Client: The target is a hemerythrin domain-containing protein from Knoellia flava, possibly just one domain of it, and the binder is a 64-residue minibinder.

Target sequence: MKQLDLPGQTHVAEGPLDHTGMYVMHHAFRRDLARFAAAATATPLGDLDTWAALSARWDRFCHVLHEHHHAEDTHYWPVLHAAVSARGTDSDRAEVTAMSDEHAEIDPALAALTTAWRAMADHPCDDHRHALEIRLAGLRELLGAHLEHEETVVLPLVQRVMNEDEMAGVELAIQKGYRLRDTPFMIGWV

Starting binder: RRISFLLRMYLVFVVMNPDDKEAVKDAYNILEMIIDGEPREYFESLIPEDQEFLRKVKEFLKSQ

The predicted pose of the binder on its target:
């Protein structure tokens, strides 16, 4: 099956398993972070409505990213971990563990940015802009490295050690988790 | 085969936020790659309901 190769994507994990959704979500995260960084620099201090909208949009970005990482940590990586234990190496298992560790490293950076966006929306000033710019640059590096690690190492590993039945199980579990938990999220996202 | 849940959620989000013109353009380009790109093996492997869903989303995004 031919996989997508989108702008900013770092690798194409060829194989029978469908990575289209992963690549599209990674592209959207890269795009949105670049747009937040540009907006932090370009938005006039006096444009209060735009600062409030950016803070609100940041909350939605975090919710989407958290739900994406939660689905991976809860439904995807455990199945991959079992497949690696059966058909992979110790090195492969360490790579799967690294994904959840990297999510845990990203969470404090997201929380710090949520605070920084709210501070800017409450009181626009150059000090708050500078804090946003520094923190956004740091998160772009951290998330960018994480997405590249996943695309170059973990998505190819999925193609090597998982089968279509295991992937179908992951898809169903993720979908079911959304229906039970995410009715308010679905409303906020749409 | 069916489209992945993540792809479905991405497209629903874009459709519901049409004021985000960059996201609309990106989603339209992705759908052109999936529907009209070569080889078309992925799109042709989808169940008819998902083929129709992708076509309808593409048509909607084109009008935005």

Where is the site?

Consultant: It spans the target's N-terminal loop, the helical stretch from T20 to R35, a patch around R57 to H68, and the C-terminal region from E171 onward. Every structure and every effect on binding here is a computed prediction, and none is measured.

Client: What does R1→M do, at the binder's N-terminus?

Consultant: The modelled interaction stays about the same. Arginine's hydrogen bond to the backbone of target P16 gives way to packing against target M1, and binder I34 picks up target L4. The gains may offset the loss. The starting design remains the running best.

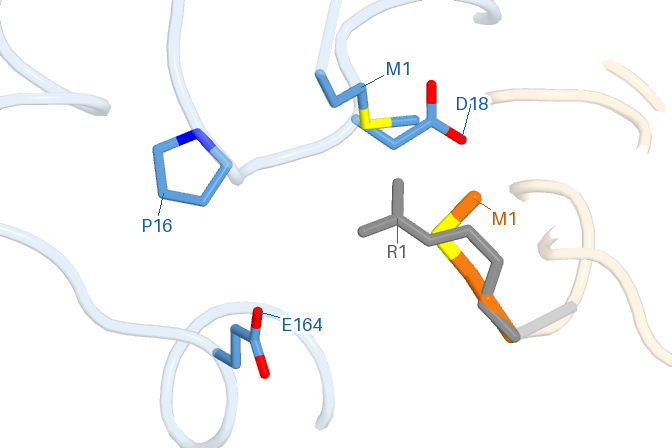
R1→M near target M1, P16, D18 and E164, with the old side chain gray, the new one orange and target residues blue. The close-ups each come from a single predicted structure, whose polar contacts are dashed; some don't hold up in repeat predictions, and the text doesn't count them.

Client: And D26→E, in the binder's second helix?

Consultant: That weakens the modelled interaction, so aspartate stays. Both acids hydrogen-bond to target H27 and form a salt bridge with R31, and glutamate also packs against H27. The contacts don't explain the drop, though the longer side chain may fit less comfortably.

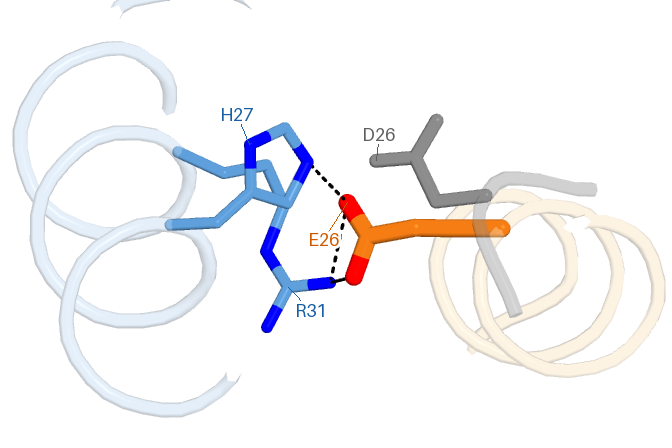
D26→E with target H27 and R31.

Client: What about I30→W, further along that helix?

Consultant: The modelled interaction gets much weaker, and the change is dropped. Isoleucine rests against target L6 and V24, whereas with tryptophan the binder has no reliably predicted placement. The large ring probably overfills the space, but its contacts can't be read with confidence.

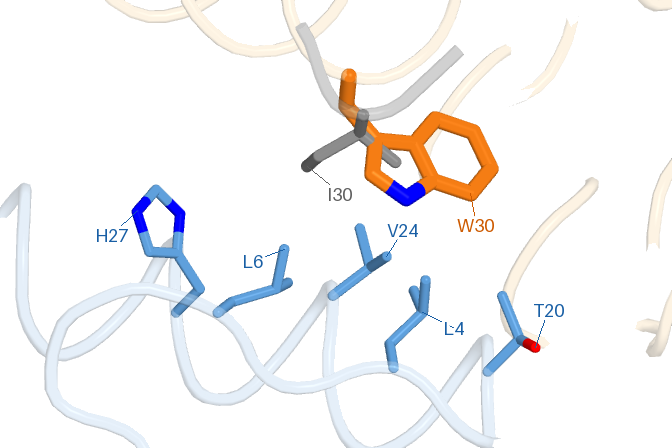
I30→W with target L4, L6, T20, V24 and H27.

Client: How does R1→N fare?

Consultant: It gives a weaker modelled interaction, so arginine stays. The hydrogen bond to the backbone of target P16 disappears, and asparagine finds no lasting contact in its place. It may be too short to reach the target as arginine and methionine do.

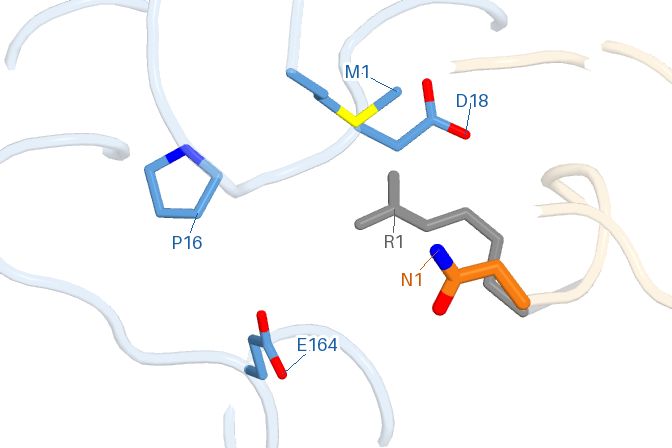
R1→N with target M1, P16, D18 and E164.

Client: What comes of F5→Y, in the binder's first helix?

Consultant: The modelled interaction is essentially unchanged, and phenylalanine is retained. Either ring lies against target I174, Q175 and Y178, with the same backbone hydrogen bond to E171. The added hydroxyl seems to be tolerated without contributing.

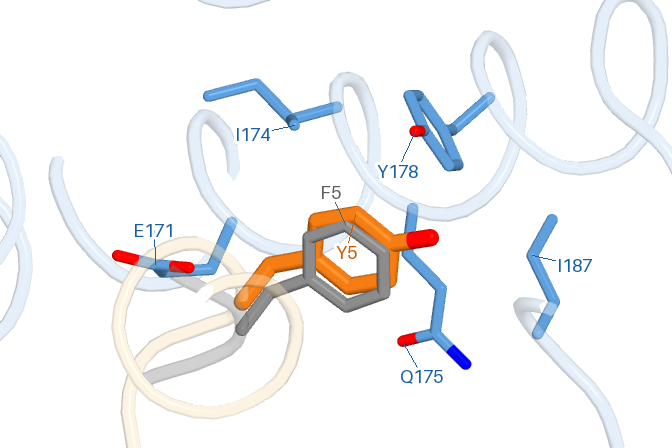
F5→Y with target E171, I174, Q175, Y178 and I187.

Client: And D26→A?

Consultant: The modelled interaction weakens sharply, and the change is discarded. Alanine only grazes target H27 and R31, giving up the hydrogen bond and the salt bridge. That suggests the aspartate's carboxylate is an important anchor.

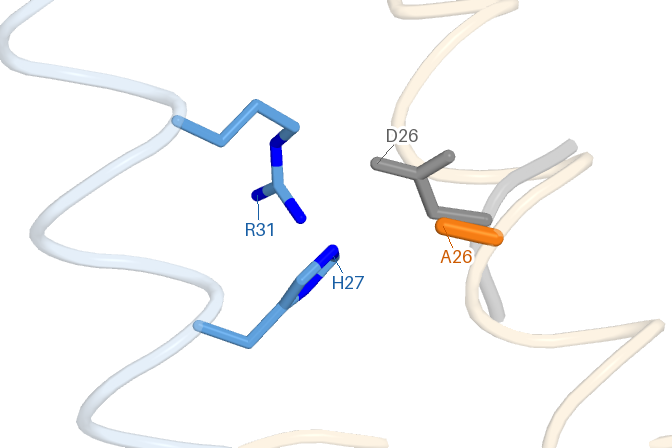
D26→A with target H27 and R31.

Client: What does F13→Y do, in the first helix?

Consultant: It makes the modelled interaction weaker, so phenylalanine stays. The residue trades packing on target W189 for a hydrogen bond to R57. Binder R1 gains contact with target M1, while binder E22 stops packing on target R31. The new polar bond apparently doesn't repay the lost packing.

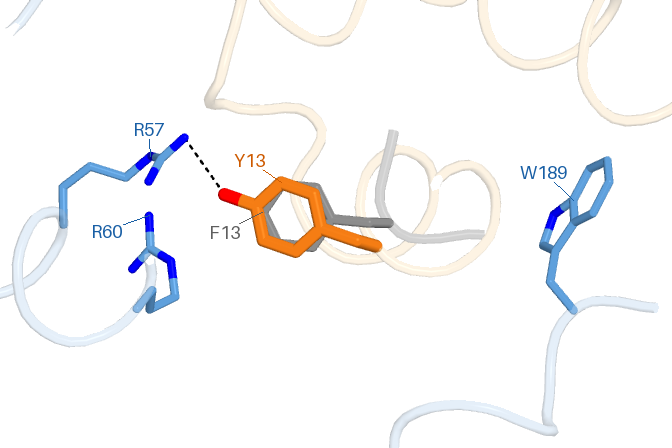
F13→Y with target R57, R60 and W189.

Client: How about S4→D, in the loop before the first helix?

Consultant: The modelled interaction becomes far weaker, and serine is kept. Serine sits lightly beside target D18, G21 and E171. Aspartate packs on G21 and hydrogen-bonds to its backbone, but brings negative charge close to D18 and E171, where repulsion is likely. Binder L7, E22 and D26 also lose contacts with target T20, R31 and H27, respectively.

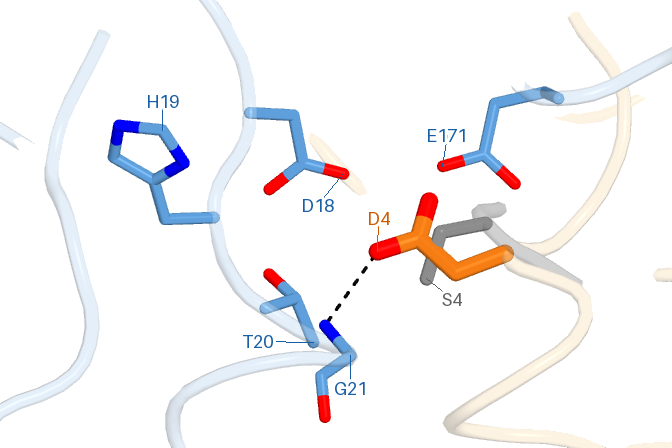
S4→D with target D18, H19, T20, G21 and E171.

Client: And the opposite charge, S4→K?

Consultant: Here too the modelled interaction is much weaker, so serine stays. Lysine packs against target D18 without a salt bridge. Binder N17 gains a hydrogen bond to target R60, but binder L7 and E22 again lose their packing on target T20 and R31. Since both charges fare badly, I infer that this spot has little room for more than serine.

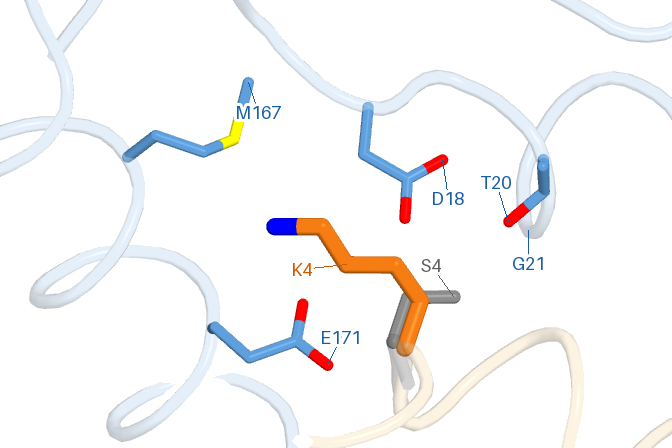
S4→K with target D18, T20, G21, M167 and E171.

Client: What happens with A23→W, in the second helix?

Consultant: The result is a weaker modelled interaction, and alanine remains. Alanine just brushes target R31, while tryptophan packs against D32 and R57 and hydrogen-bonds to D32. Other contacts appear, including a salt bridge from binder D26 to target R35. However, binder D20 loses its own bridge to R35, and the packing of binder L7 on target T20 and binder E22 on target R31 goes. The bulk seems to disturb more than it adds.

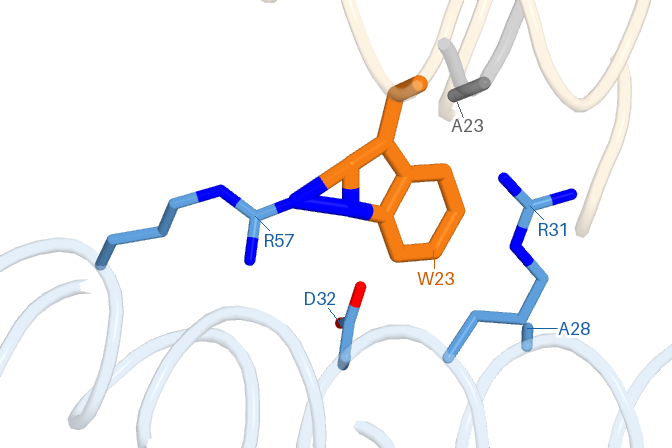
A23→W with target A28, R31, D32 and R57.

Client: What about Y10→I, in the first helix?

Consultant: The modelled interaction loses a great deal of strength, so the change is set aside. Tyrosine covers target V24 and A28. Isoleucine keeps V24 but touches M25 in place of A28, and binder I34 gains target L4. Perhaps a side chain that branches so near the backbone fits poorly here.

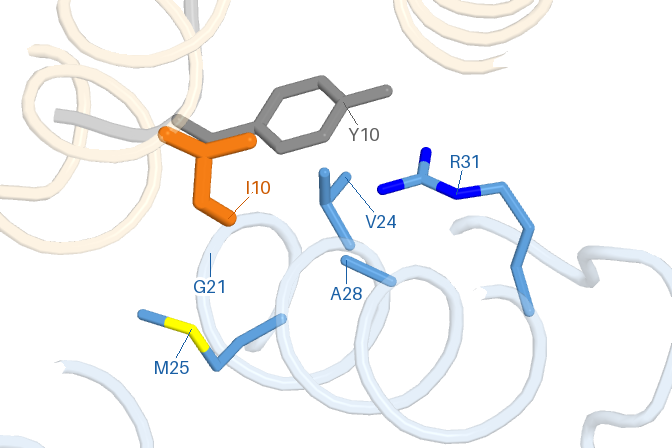
Y10→I with target G21, V24, M25, A28 and R31.

Client: And Y10→E?

Consultant: The modelled interaction holds roughly level, and tyrosine stays in the running best. Glutamate packs on target V24 and M25, just as isoleucine does, so those contacts don't explain their different outcomes. Binder R1, R8 and D26 gain packing on target M1, V190 and H27, respectively, while binder E22 loses its packing on target R31. Neither a ring nor contact with A28 appears essential.

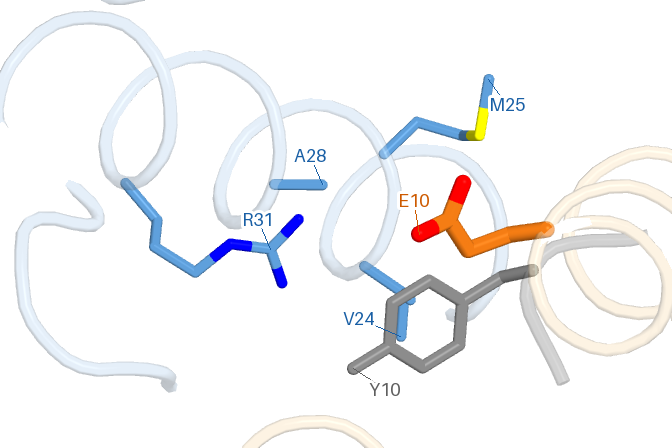
Y10→E with target V24, M25, A28 and R31.

Client: What does M16→Q do, at the end of the first helix?

Consultant: The modelled interaction gets stronger, and this becomes the running best. Methionine has no consistent contact with the target, and glutamine only skims target P184 and F185. Such light contact hardly explains the gain, though a polar amide may suit this edge of the interface better than a greasy side chain.

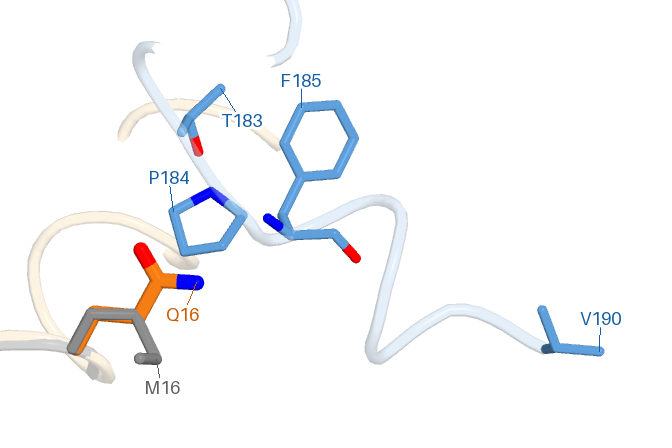
M16→Q with target T183, P184, F185 and V190.

Client: With Q16 in place, how does R1→F do?

Consultant: The modelled interaction weakens, so arginine is kept. In this design arginine lies only loosely against target M1, P16, D18 and E164, while phenylalanine packs on M1 and D18. Added packing is no guarantee of a gain, and a rigid ring may suit this spot less well than a long, flexible chain.

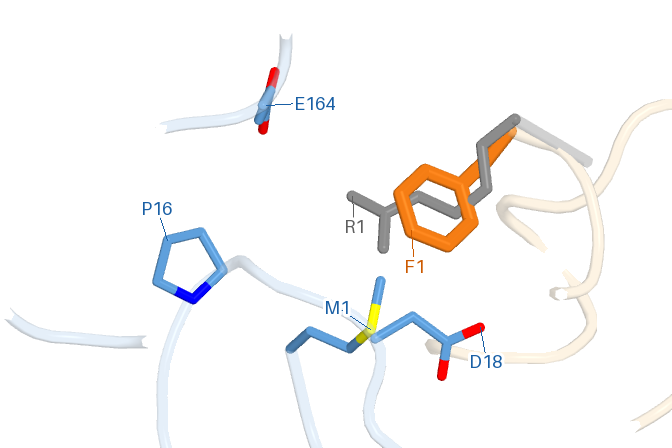
R1→F with target M1, P16, D18 and E164.

Client: And M9→F, in the first helix?

Consultant: That strengthens the modelled interaction, and it joins Q16 in the running best. Methionine packs only on target Y178 at this stage. Phenylalanine keeps that contact and reaches M25, V64 and M186, so its broad ring probably fills a hydrophobic pocket more completely. Binder R1 also packs on target M1 and regains its hydrogen bond to the backbone of target P16.

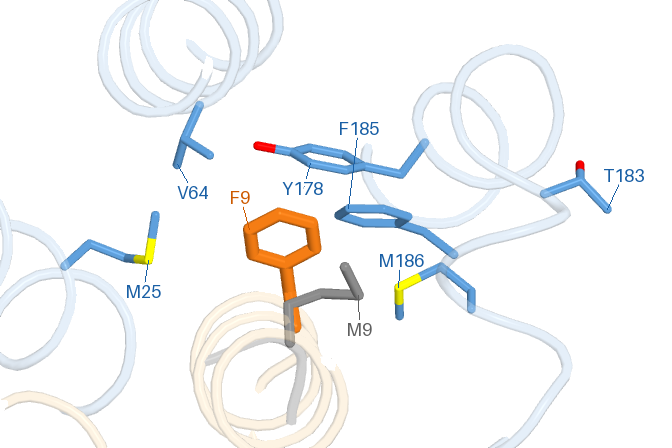
M9→F with target M25, V64, Y178, T183, F185 and M186.

Client: What about P39→Y, in the loop after the second helix?

Consultant: A stronger modelled interaction results, and the running best now carries Q16, F9 and Y39. Proline touches only target K2, whereas tyrosine lies along K2, Q3 and L4 and hydrogen-bonds to the backbone of D5. Binder E38 gains packing and a salt bridge with target K2, although binder M33 loses target L6. The gain plausibly comes from a wider hold on the target's N-terminal loop.

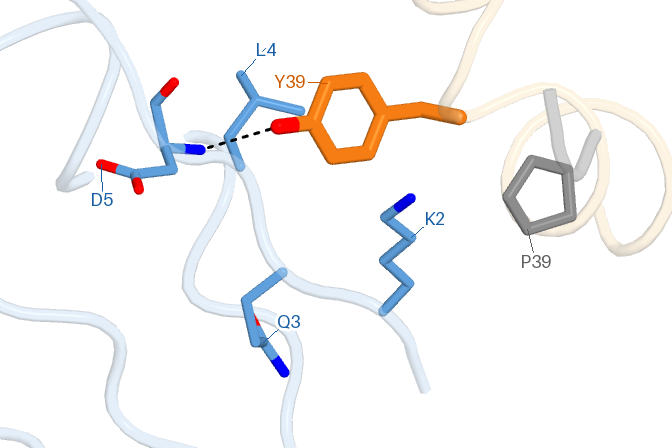
P39→Y with target K2, Q3, L4 and D5, the old binder laid onto the new pose.

Client: How does D26→R fare on that design?

Consultant: The modelled interaction is far weaker, and aspartate stays. The hydrogen bond to target H27 and the salt bridge to R31 are gone. Arginine packs on H27, A28 and R31 and pairs with D32, but it puts positive charge next to R31 and R35, which likely repel it. Binder L7 and F9 also lose target T20 and V64, respectively.

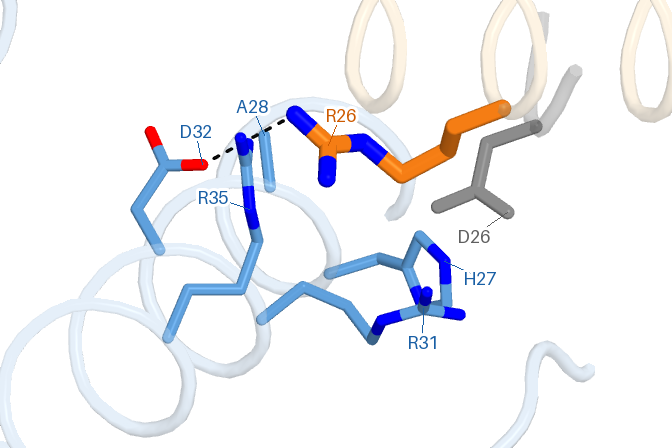
D26→R with target H27, A28, R31, D32 and R35.

Client: And Y39→N?

Consultant: There is little difference in the modelled interaction, so tyrosine remains. Asparagine replaces tyrosine's broad packing and its bond to target D5 with hydrogen bonds to the backbone of K2 and Q3, while still touching L4. Binder M33 recovers target L6, and binder S4 loses a hydrogen bond to the backbone of target G21. Either residue seems able to hold this loop, each in its own way.

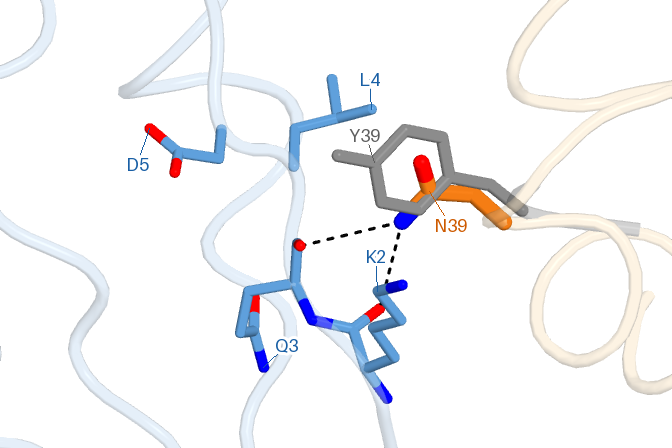
Y39→N with target K2, Q3, L4 and D5.

Client: Which design is best overall?

Consultant: The one carrying M16→Q, M9→F and P39→Y. Its modelled interaction is much stronger than the starting design's, and its interface is predicted with confidence.

Its sequence is: RRISFLLRFYLVFVVQNPDDKEAVKDAYNILEMIIDGEYREYFESLIPEDQEFLRKVKEFLKSQ

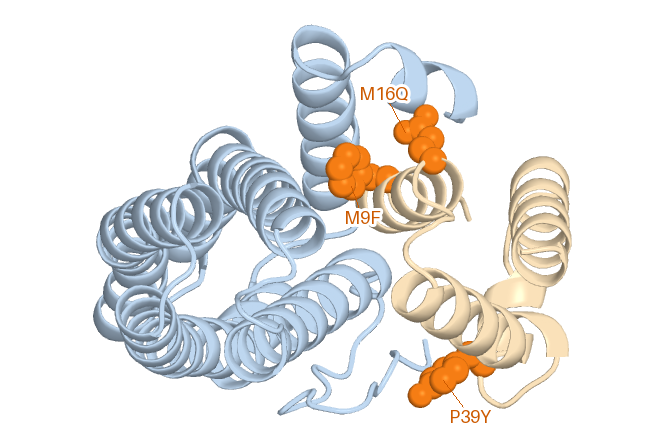
The whole final complex, with the target pale blue, the binder pale orange and the side chains that differ from the start as orange spheres.

Client: So what does this target want from a binder?

Consultant: The predictions favor a largely hydrophobic first helix. Binder position 5 takes phenylalanine or tyrosine against target I174, Q175 and Y178, and position 9 prefers phenylalanine to methionine among target M25, V64, Y178 and M186. Position 13 prefers phenylalanine to tyrosine, and in the final design it rests on target R60 and V64. Position 16 favors glutamine, which by then packs on target F185 and W189 and hydrogen-bonds to the backbone of F185.

On the second helix, they favor aspartate specifically at binder position 26, facing target H27 and R31, and isoleucine at 30, against target L6 and V24. Binder D20 and E22 add salt bridges to the target's nearby arginines, though neither is varied. Position 39 does well with tyrosine or asparagine, both able to bond to the backbone of the target's N-terminal loop.

They weigh against larger, charged residues at binder position 4, tryptophan at 23 or 30, and lengthening, removing or reversing the acid at 26. Position 10 accepts tyrosine or glutamate but disfavors isoleucine, and position 1 favors a long, flexible arginine or methionine over asparagine or phenylalanine.